Mutating a nanobody against Aquisalimonas FliJ

The target was the flagellar FliJ protein from Aquisalimonas: MSRLKRLQTVEGVMGDKADRAAREFGRVQEQLQQEQQRLEQLQQFRAEYQGRLTGDASEPMDAFRLRDFNAFILRIDAAIEQQRGQIREVEQKLERARAQWNEERTRADALGKVVDQERQTEARREQKREQSQADELAARMFAHRRNRP

The starting nanobody, numbered sequentially along its chain: QVQLQESGGGLVQAGGSLRLSCATSTHPFSRYAVAWFRQAPGKEREFVAVLSGSGSRTDYANSVKNRFTISRDNAKNTVYLQMNSLKPEDTAVYYCAALRGDFILFQEGLYINWGQGTQVTVSS

Co-folded model of the target and the binder:
Amino acid sequence: MSRLKRLQTVEGVMGDKADRAAREFGRVQEQLQQEQQRLEQLQQFRAEYQGRLTGDASEPMDAFRLRDFNAFILRIDAAIEQQRGQIREVEQKLERARAQWNEERTRADALGKVVDQERQTEARREQKREQSQADELAARMFAHRRNRP
Amino acid sequence: QVQLQESGGGLVQAGGSLRLSCATSTHPFSRYAVAWFRQAPGKEREFVAVLSGSGSRTDYANSVKNRFTISRDNAKNTVYLQMNSLKPEDTAVYYCAALRGDFILFQEGLYINWGQGTQVTVSS
């Protein structure tokens, strides 16, 4: 197996690794978008629930109802903070996935340059062989002309 | 207070399917977000799926996405969890929970109304 063919085999494996890293990065990106949407739902829920205190003024709130209402607002705020923590975790995961993808892409690009150099070397060797064969043929033809009467 | 009743649990082999039901006789589900949670032995309860009050929005835990489907039949006042391609790790007690409104929330601590749970066991 030629050096070029061996290098091309490794290039294929590295390309597959880069593709897998790219897909993982995309998967985590989608996860981050999902987690951000979940935070938006919590924030909307909090706003709508808080609006029930001001918007349902037709029935006055006693001290027990107001305390229960405020306690539930605190539970919603805790859920919001937990979701923000989850987003930070996924953001860190995204940075790792981006770094892995960049690393694999850089390795694949570097190998591609090595493969290109080897391809050029083989092309130059073939061109040199073809020129040598043509030069030899011309020399034989010239020698035949000089020897014919 | 909303009274919730789960049903449809049981024993099934890996790769099989079950449909869980969550019903109430006292309130129309069309005004409630309904969520499913599950608790495996020795583990904390975890979110599975949720359907908004209008039914226009759903969300799923990543571990069940594309295998489970949450739906509602307003005529029967029942929310379903269709569970396909079941795995042994899906073994758990499944709970439904409800919260009034048209939003999707996955935090169990925000749900006030809970059912008693139904056991799902997936054998290998």

All structures and binding outcomes here were computed, and none was measured experimentally.

The first variant carried Gly109Ser in the binder's CDR3 loop, where the glycine backbone hydrogen-bonded to target Arg75. Computationally, it bound comparably to the starting design, which was retained. Serine made the same bond, probably because it needed no particular side chain.

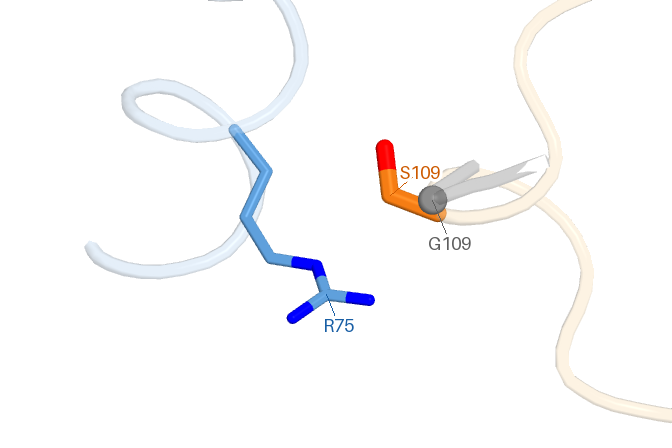
Gly109Ser beside target Arg75, with the old residue gray, the new one orange and target residues blue. In every panel, a dashed line is a polar contact in that particular model; the text follows the consensus of the predictions, so the two can differ.

Arg57Thr/Leu99Phe changed a CDR2 arginine that hydrogen-bonded to target Gln41 and a CDR3 leucine that rested against target Phe45. The pair pushed predicted binding downward. Phe99 reached target Phe45 and Phe72, but Thr57 made no lasting contact, binder Ile104 lost its backbone bond to target Gln41, and binder Leu105 left target Leu42. These losses may have outweighed the added aromatic contact.

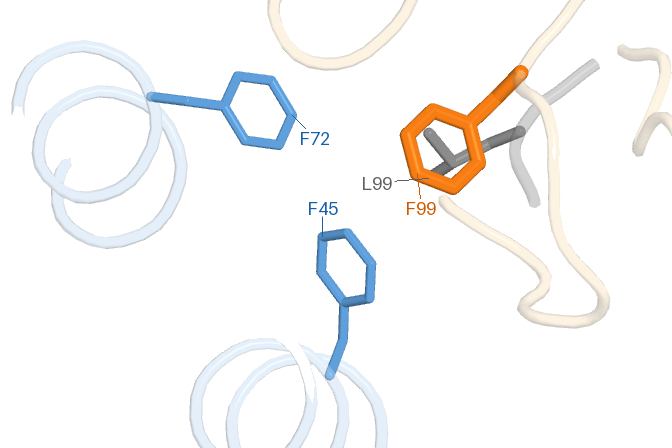
Leu99Phe with target Phe45 and Phe72.

Leu110Glu replaced a CDR3 leucine nestled against target Phe72, Arg75 and Ile76. It amounted to a large downgrade in predicted binding, and the binder could not be placed reliably. A carboxylate was probably too costly to bury in this mostly nonpolar patch, even near an arginine.

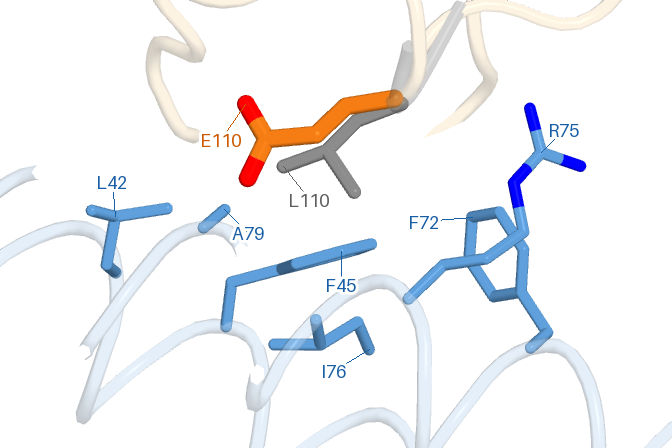
Leu110Glu overlaid on the earlier pose, with target Phe72, Arg75 and Ile76.

Ile104Thr/Leu110Asn changed the same leucine along with CDR3 Ile104, which lay against target Gln41 and bonded to it through the backbone. With these mutations, the complex was predicted to form far less readily. No dependable binding geometry emerged. A polar amide in the leucine's place was a plausible cause, though this variant alone could not separate the two changes.

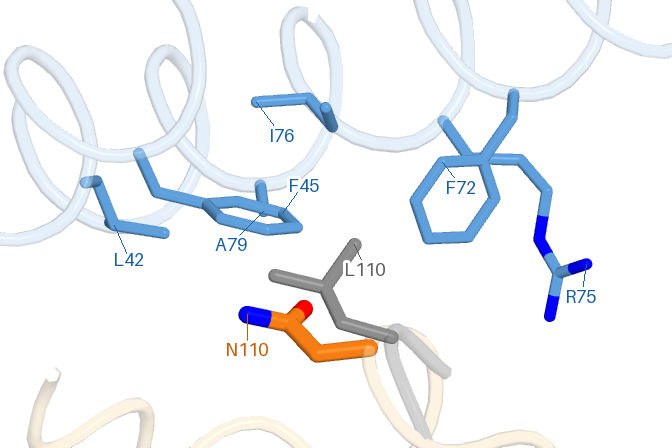
Leu110Asn overlaid on the earlier pose, with target Phe72, Arg75 and Ile76.

Leu110Met put a longer, flexible nonpolar side chain where leucine met target Phe72, Arg75 and Ile76. This variant's modelled binding was weaker than that of the starting design. Methionine gained target Leu42, Phe45 and Ala79 but left Arg75. Elsewhere, hydrogen bonds to target Gln34 and Gln83 appeared, while binder Asp59 lost its salt bridge to target Arg38 and binder Ile104 its backbone bond to target Gln41. The wider reach may have shifted the binder at the expense of more useful contacts.

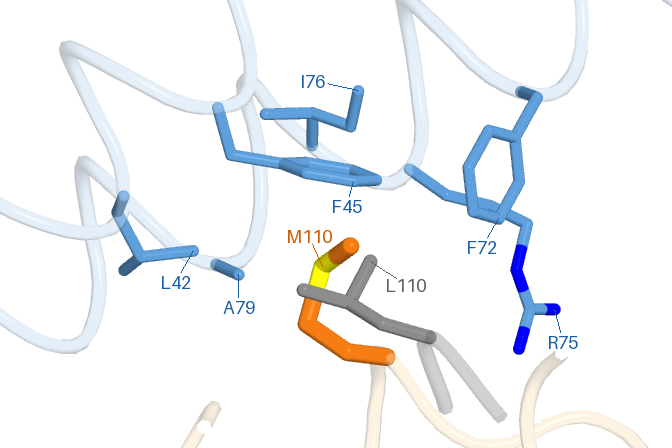
Leu110Met among target Leu42, Phe45, Phe72, Arg75, Ile76 and Ala79.

Arg57Asn/Phe103Ile replaced the arginine bonded to target Gln41 and a CDR3 ring lying on target Phe45. Predicted engagement of the target waned. Ile103 still met Phe45, but Asn57 had no stable partner. Binder Leu99 and Ile104 lost their contacts, although binder Gln107 gained a hydrogen bond to target Gln83. Together, the smaller side chains probably loosened the fit around target Gln41 and Phe45.

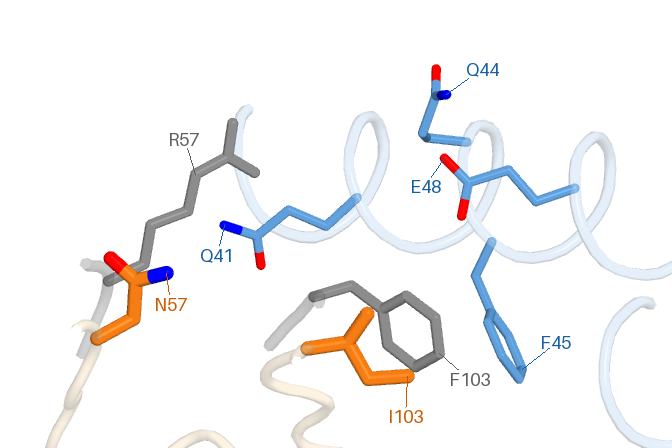
Arg57Asn/Phe103Ile with target Gln41, Gln44, Phe45 and Glu48.

Leu105Trp/Leu110Val altered two CDR3 leucines, the first touching target Gln41, Leu42 and Phe45, the second the patch around target Phe72. Computationally, this binder compared very unfavorably with the starting design. It found no convincing placement. Tryptophan may have crowded one site, or valine underfilled the other.

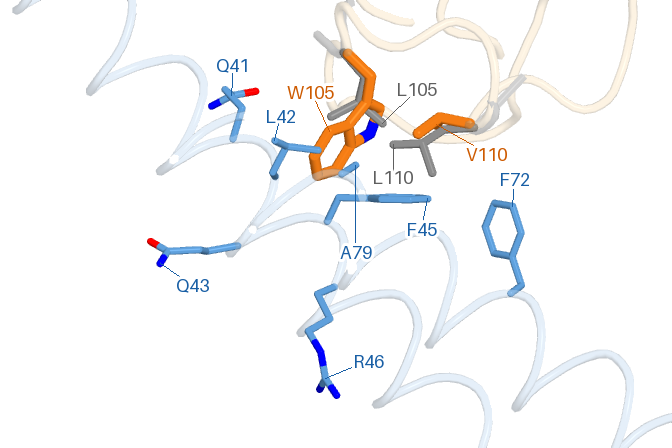
Leu105Trp/Leu110Val overlaid on the earlier pose, with target Gln41, Leu42, Phe45 and Phe72.

Ile104Thr, on its own, changed the isoleucine that leaned on target Gln41 and bonded to it through the backbone. It pushed predicted binding upward, and the variant became the best design so far. Threonine kept the backbone bond and added a second hydrogen bond to Gln41, its hydroxyl likely suiting that amide better than a hydrocarbon did. This also pointed to Leu110Asn as the liability in the earlier pair.

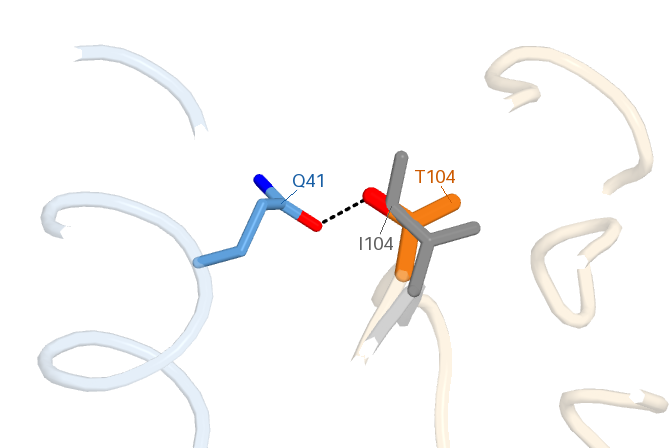
Ile104Thr beside target Gln41.

Phe106Arg/Ile112Pro was added to the Thr104 design. In CDR3, Phe106 had touched target Arg38 and Gln83, whereas Ile112 had no persistent contact. Upon these mutations, the complex was predicted to form more readily, and both were carried forward. Arg106 lay against target Arg38 despite their like charges, and Pro112 stayed off the target. Binder Asp59 and Tyr60 lost hydrogen bonds to target Gln34 and Arg38, respectively, and a close approach of like charges between binder Arg100 and target Arg52 disappeared. Relief of that repulsion or a stiffer loop might have helped, but the contacts did not clearly explain the gain, and neither mutation was tested alone.

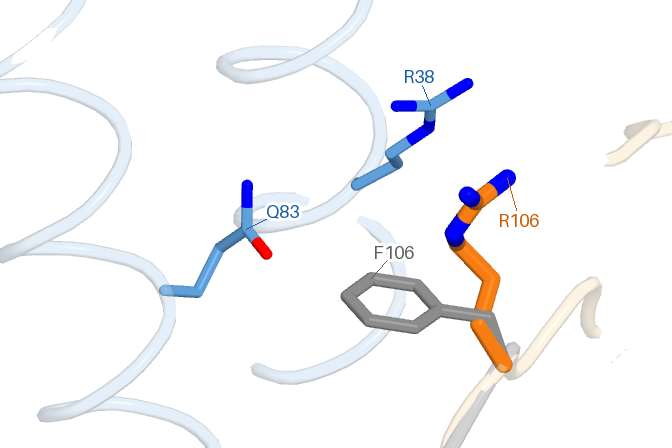
Phe106Arg with target Arg38 and Gln83.

Leu110Met was tried on this new background, where the leucine touched target Phe45 as well as Phe72, Arg75 and Ile76. It was a large predicted downgrade from the best design so far, leaving no trustworthy structure of the complex. Both methionine results suggested that leucine's branched shape mattered beyond its being nonpolar.

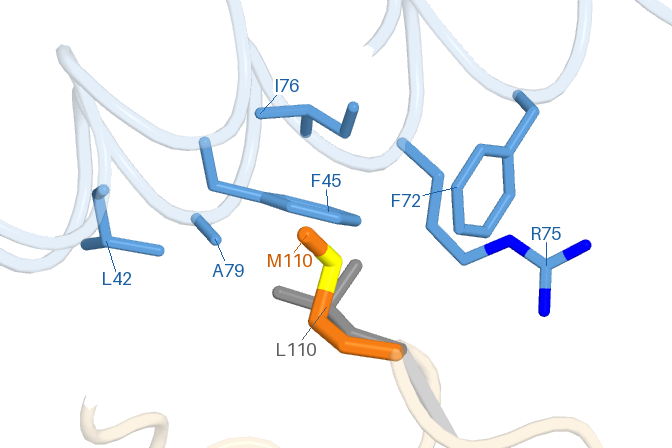
Leu110Met overlaid on the earlier pose, with target Phe45, Phe72, Arg75 and Ile76.

Leu99Pro replaced one of the binder leucines resting on target Phe45. This variant's computed binding was on par with the best design so far, and it was not kept. Proline made no steady contact, while binder Arg100 settled against the like-charged target Arg52. The leucine's contact seemed dispensable, perhaps because other binder side chains also covered Phe45.

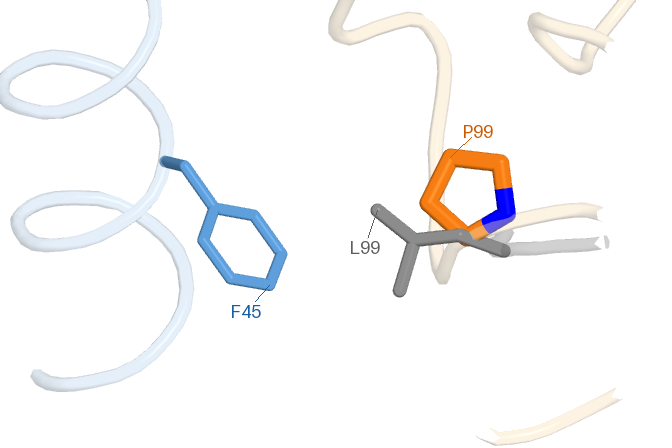
Leu99Pro with target Phe45.

Gly109Ser was then repeated, with the glycine backbone still bonded to target Arg75. Modelled engagement persisted essentially unchanged, and glycine stayed. The backbone bond again survived, and the hydroxyl apparently added nothing.

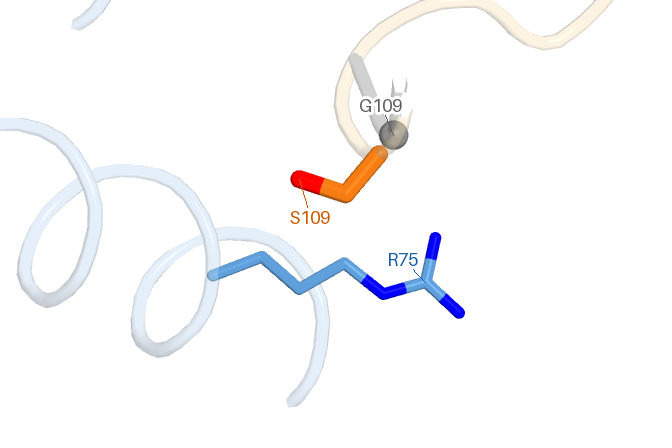
Gly109Ser beside target Arg75.

Leu99Pro/Leu110Pro replaced two leucines touching target Phe45, the second also meeting Phe72, Arg75 and Ile76. Computationally, the variant bound far less well than the best design so far, and its position on the target was unresolved. Because Leu99Pro alone had been tolerated, Pro110 was the likelier cause, through lost packing or a distorted backbone.

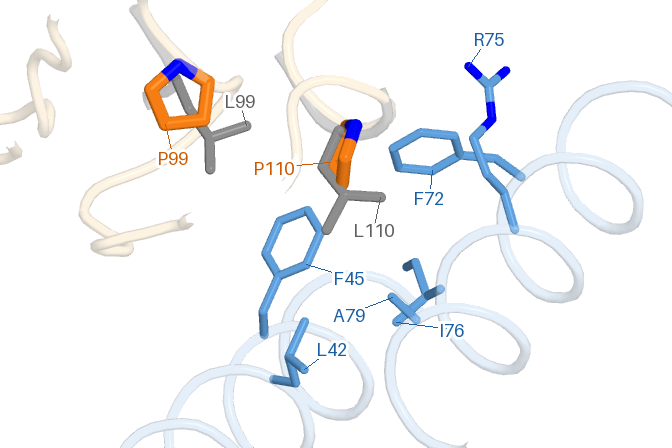
Leu99Pro/Leu110Pro overlaid on the earlier pose, with target Phe45, Phe72, Arg75 and Ile76.

Phe103Gly removed a ring that now spanned target Gln44, Phe45 and Glu48. It lowered predicted binding. Glycine only grazed target Gln41, so the cost probably came from lost packing along the helix, and perhaps from a floppier loop.

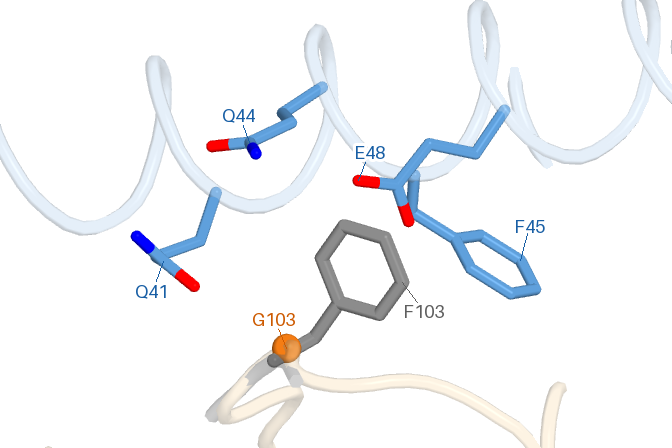
Phe103Gly with target Gln41, Gln44, Phe45 and Glu48.

Leu105Ser/Leu110Tyr changed the leucines that between them covered target Leu42, Phe45, Phe72 and Ile76. The pair was a severe downgrade in modelled binding and yielded no reliable arrangement. Serine may have left nonpolar surface uncovered, and tyrosine may have been too bulky, but their effects could not be separated.

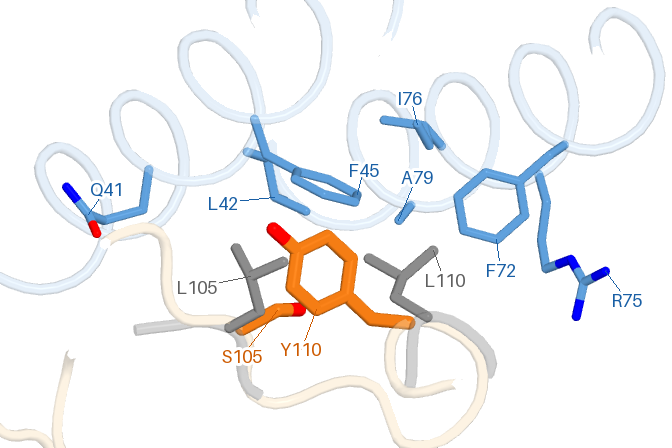
Leu105Ser/Leu110Tyr overlaid on the earlier pose, with target Leu42, Phe45, Phe72 and Ile76.

Gly109Gln added a long polar side chain where only the backbone had engaged target Arg75. With this mutation, the complex was predicted to form about as readily, and glycine was retained. Glutamine preserved the bond and also lay along Arg75, an extra contact that seemed to be worth little.

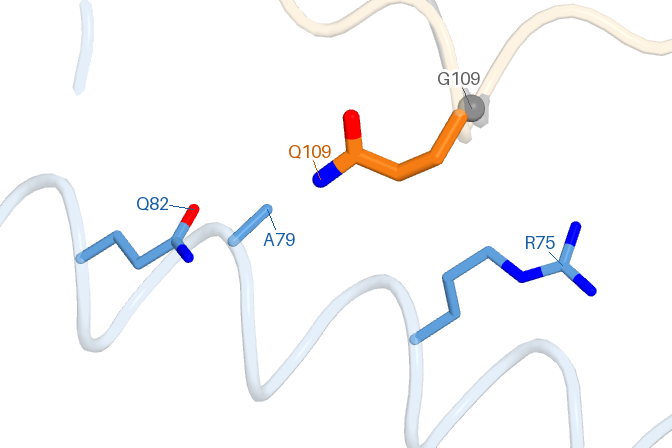
Gly109Gln with target Arg75, Ala79 and Gln82.

Arg57Lys exchanged the CDR2 arginine, by now simply resting against target Gln41, for another positive residue. This variant's predicted binding roughly matched the best design so far, and it was not adopted. Lysine only brushed target Gln41 and Gln44, suggesting that close packing here mattered little on this background.

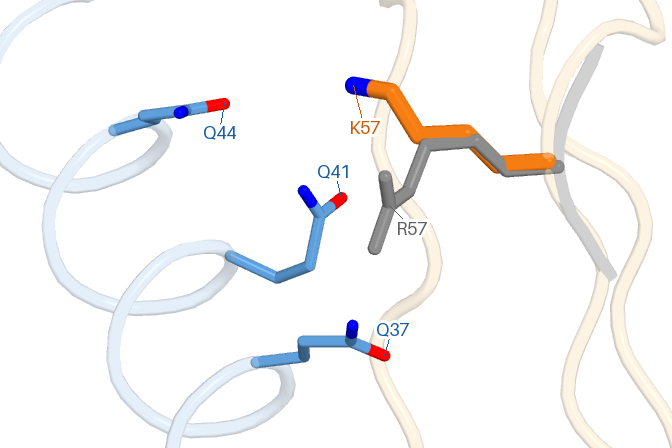
Arg57Lys with target Gln37, Gln41 and Gln44.

The best design overall carried Ile104Thr/Phe106Arg/Ile112Pro: QVQLQESGGGLVQAGGSLRLSCATSTHPFSRYAVAWFRQAPGKEREFVAVLSGSGSRTDYANSVKNRFTISRDNAKNTVYLQMNSLKPEDTAVYYCAALRGDFTLRQEGLYPNWGQGTQVTVSS

It was predicted to bind far better than the starting nanobody, with moderate confidence in the modelled interface.

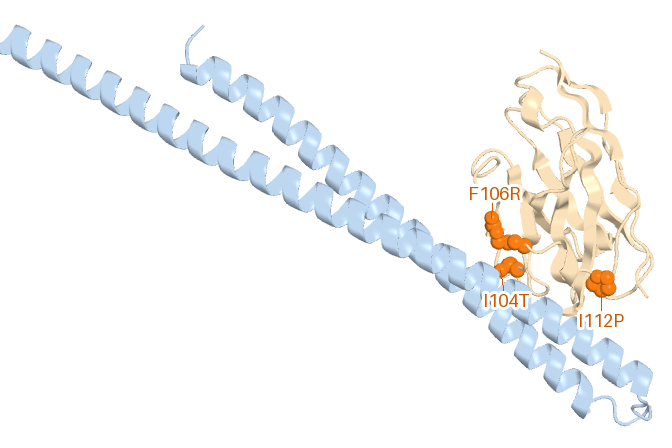
The whole final complex, with the target pale blue, the binder pale orange and the side chains changed from the start as orange spheres.

Overall, the predictions favored a CDR3 that covered the nonpolar helical surface formed by target Leu42, Phe45, Phe72 and Ile76. Leucine at binder position 110 was the clearest preference, since every variant replacing it fared worse, whether with a charged, polar, aromatic or differently shaped nonpolar residue, though only glutamate and methionine were tested alone. They also favored phenylalanine at binder position 103 and probably leucine at 105, which was only ever changed alongside 110.

At the polar edge, the predictions favored threonine at binder position 104, with two hydrogen bonds to target Gln41, and they favored binder Arg106 and Pro112 as a pair. Binder position 57 accepted arginine or lysine, while shorter neutral residues there appeared only in double variants predicted to be weaker. Binder positions 99 and 109 tolerated the single changes tried without benefit. The changes to avoid were disturbing binder Leu110, stripping the ring from binder Phe103, and adding contacts at the cost of the backbone bond to target Gln41.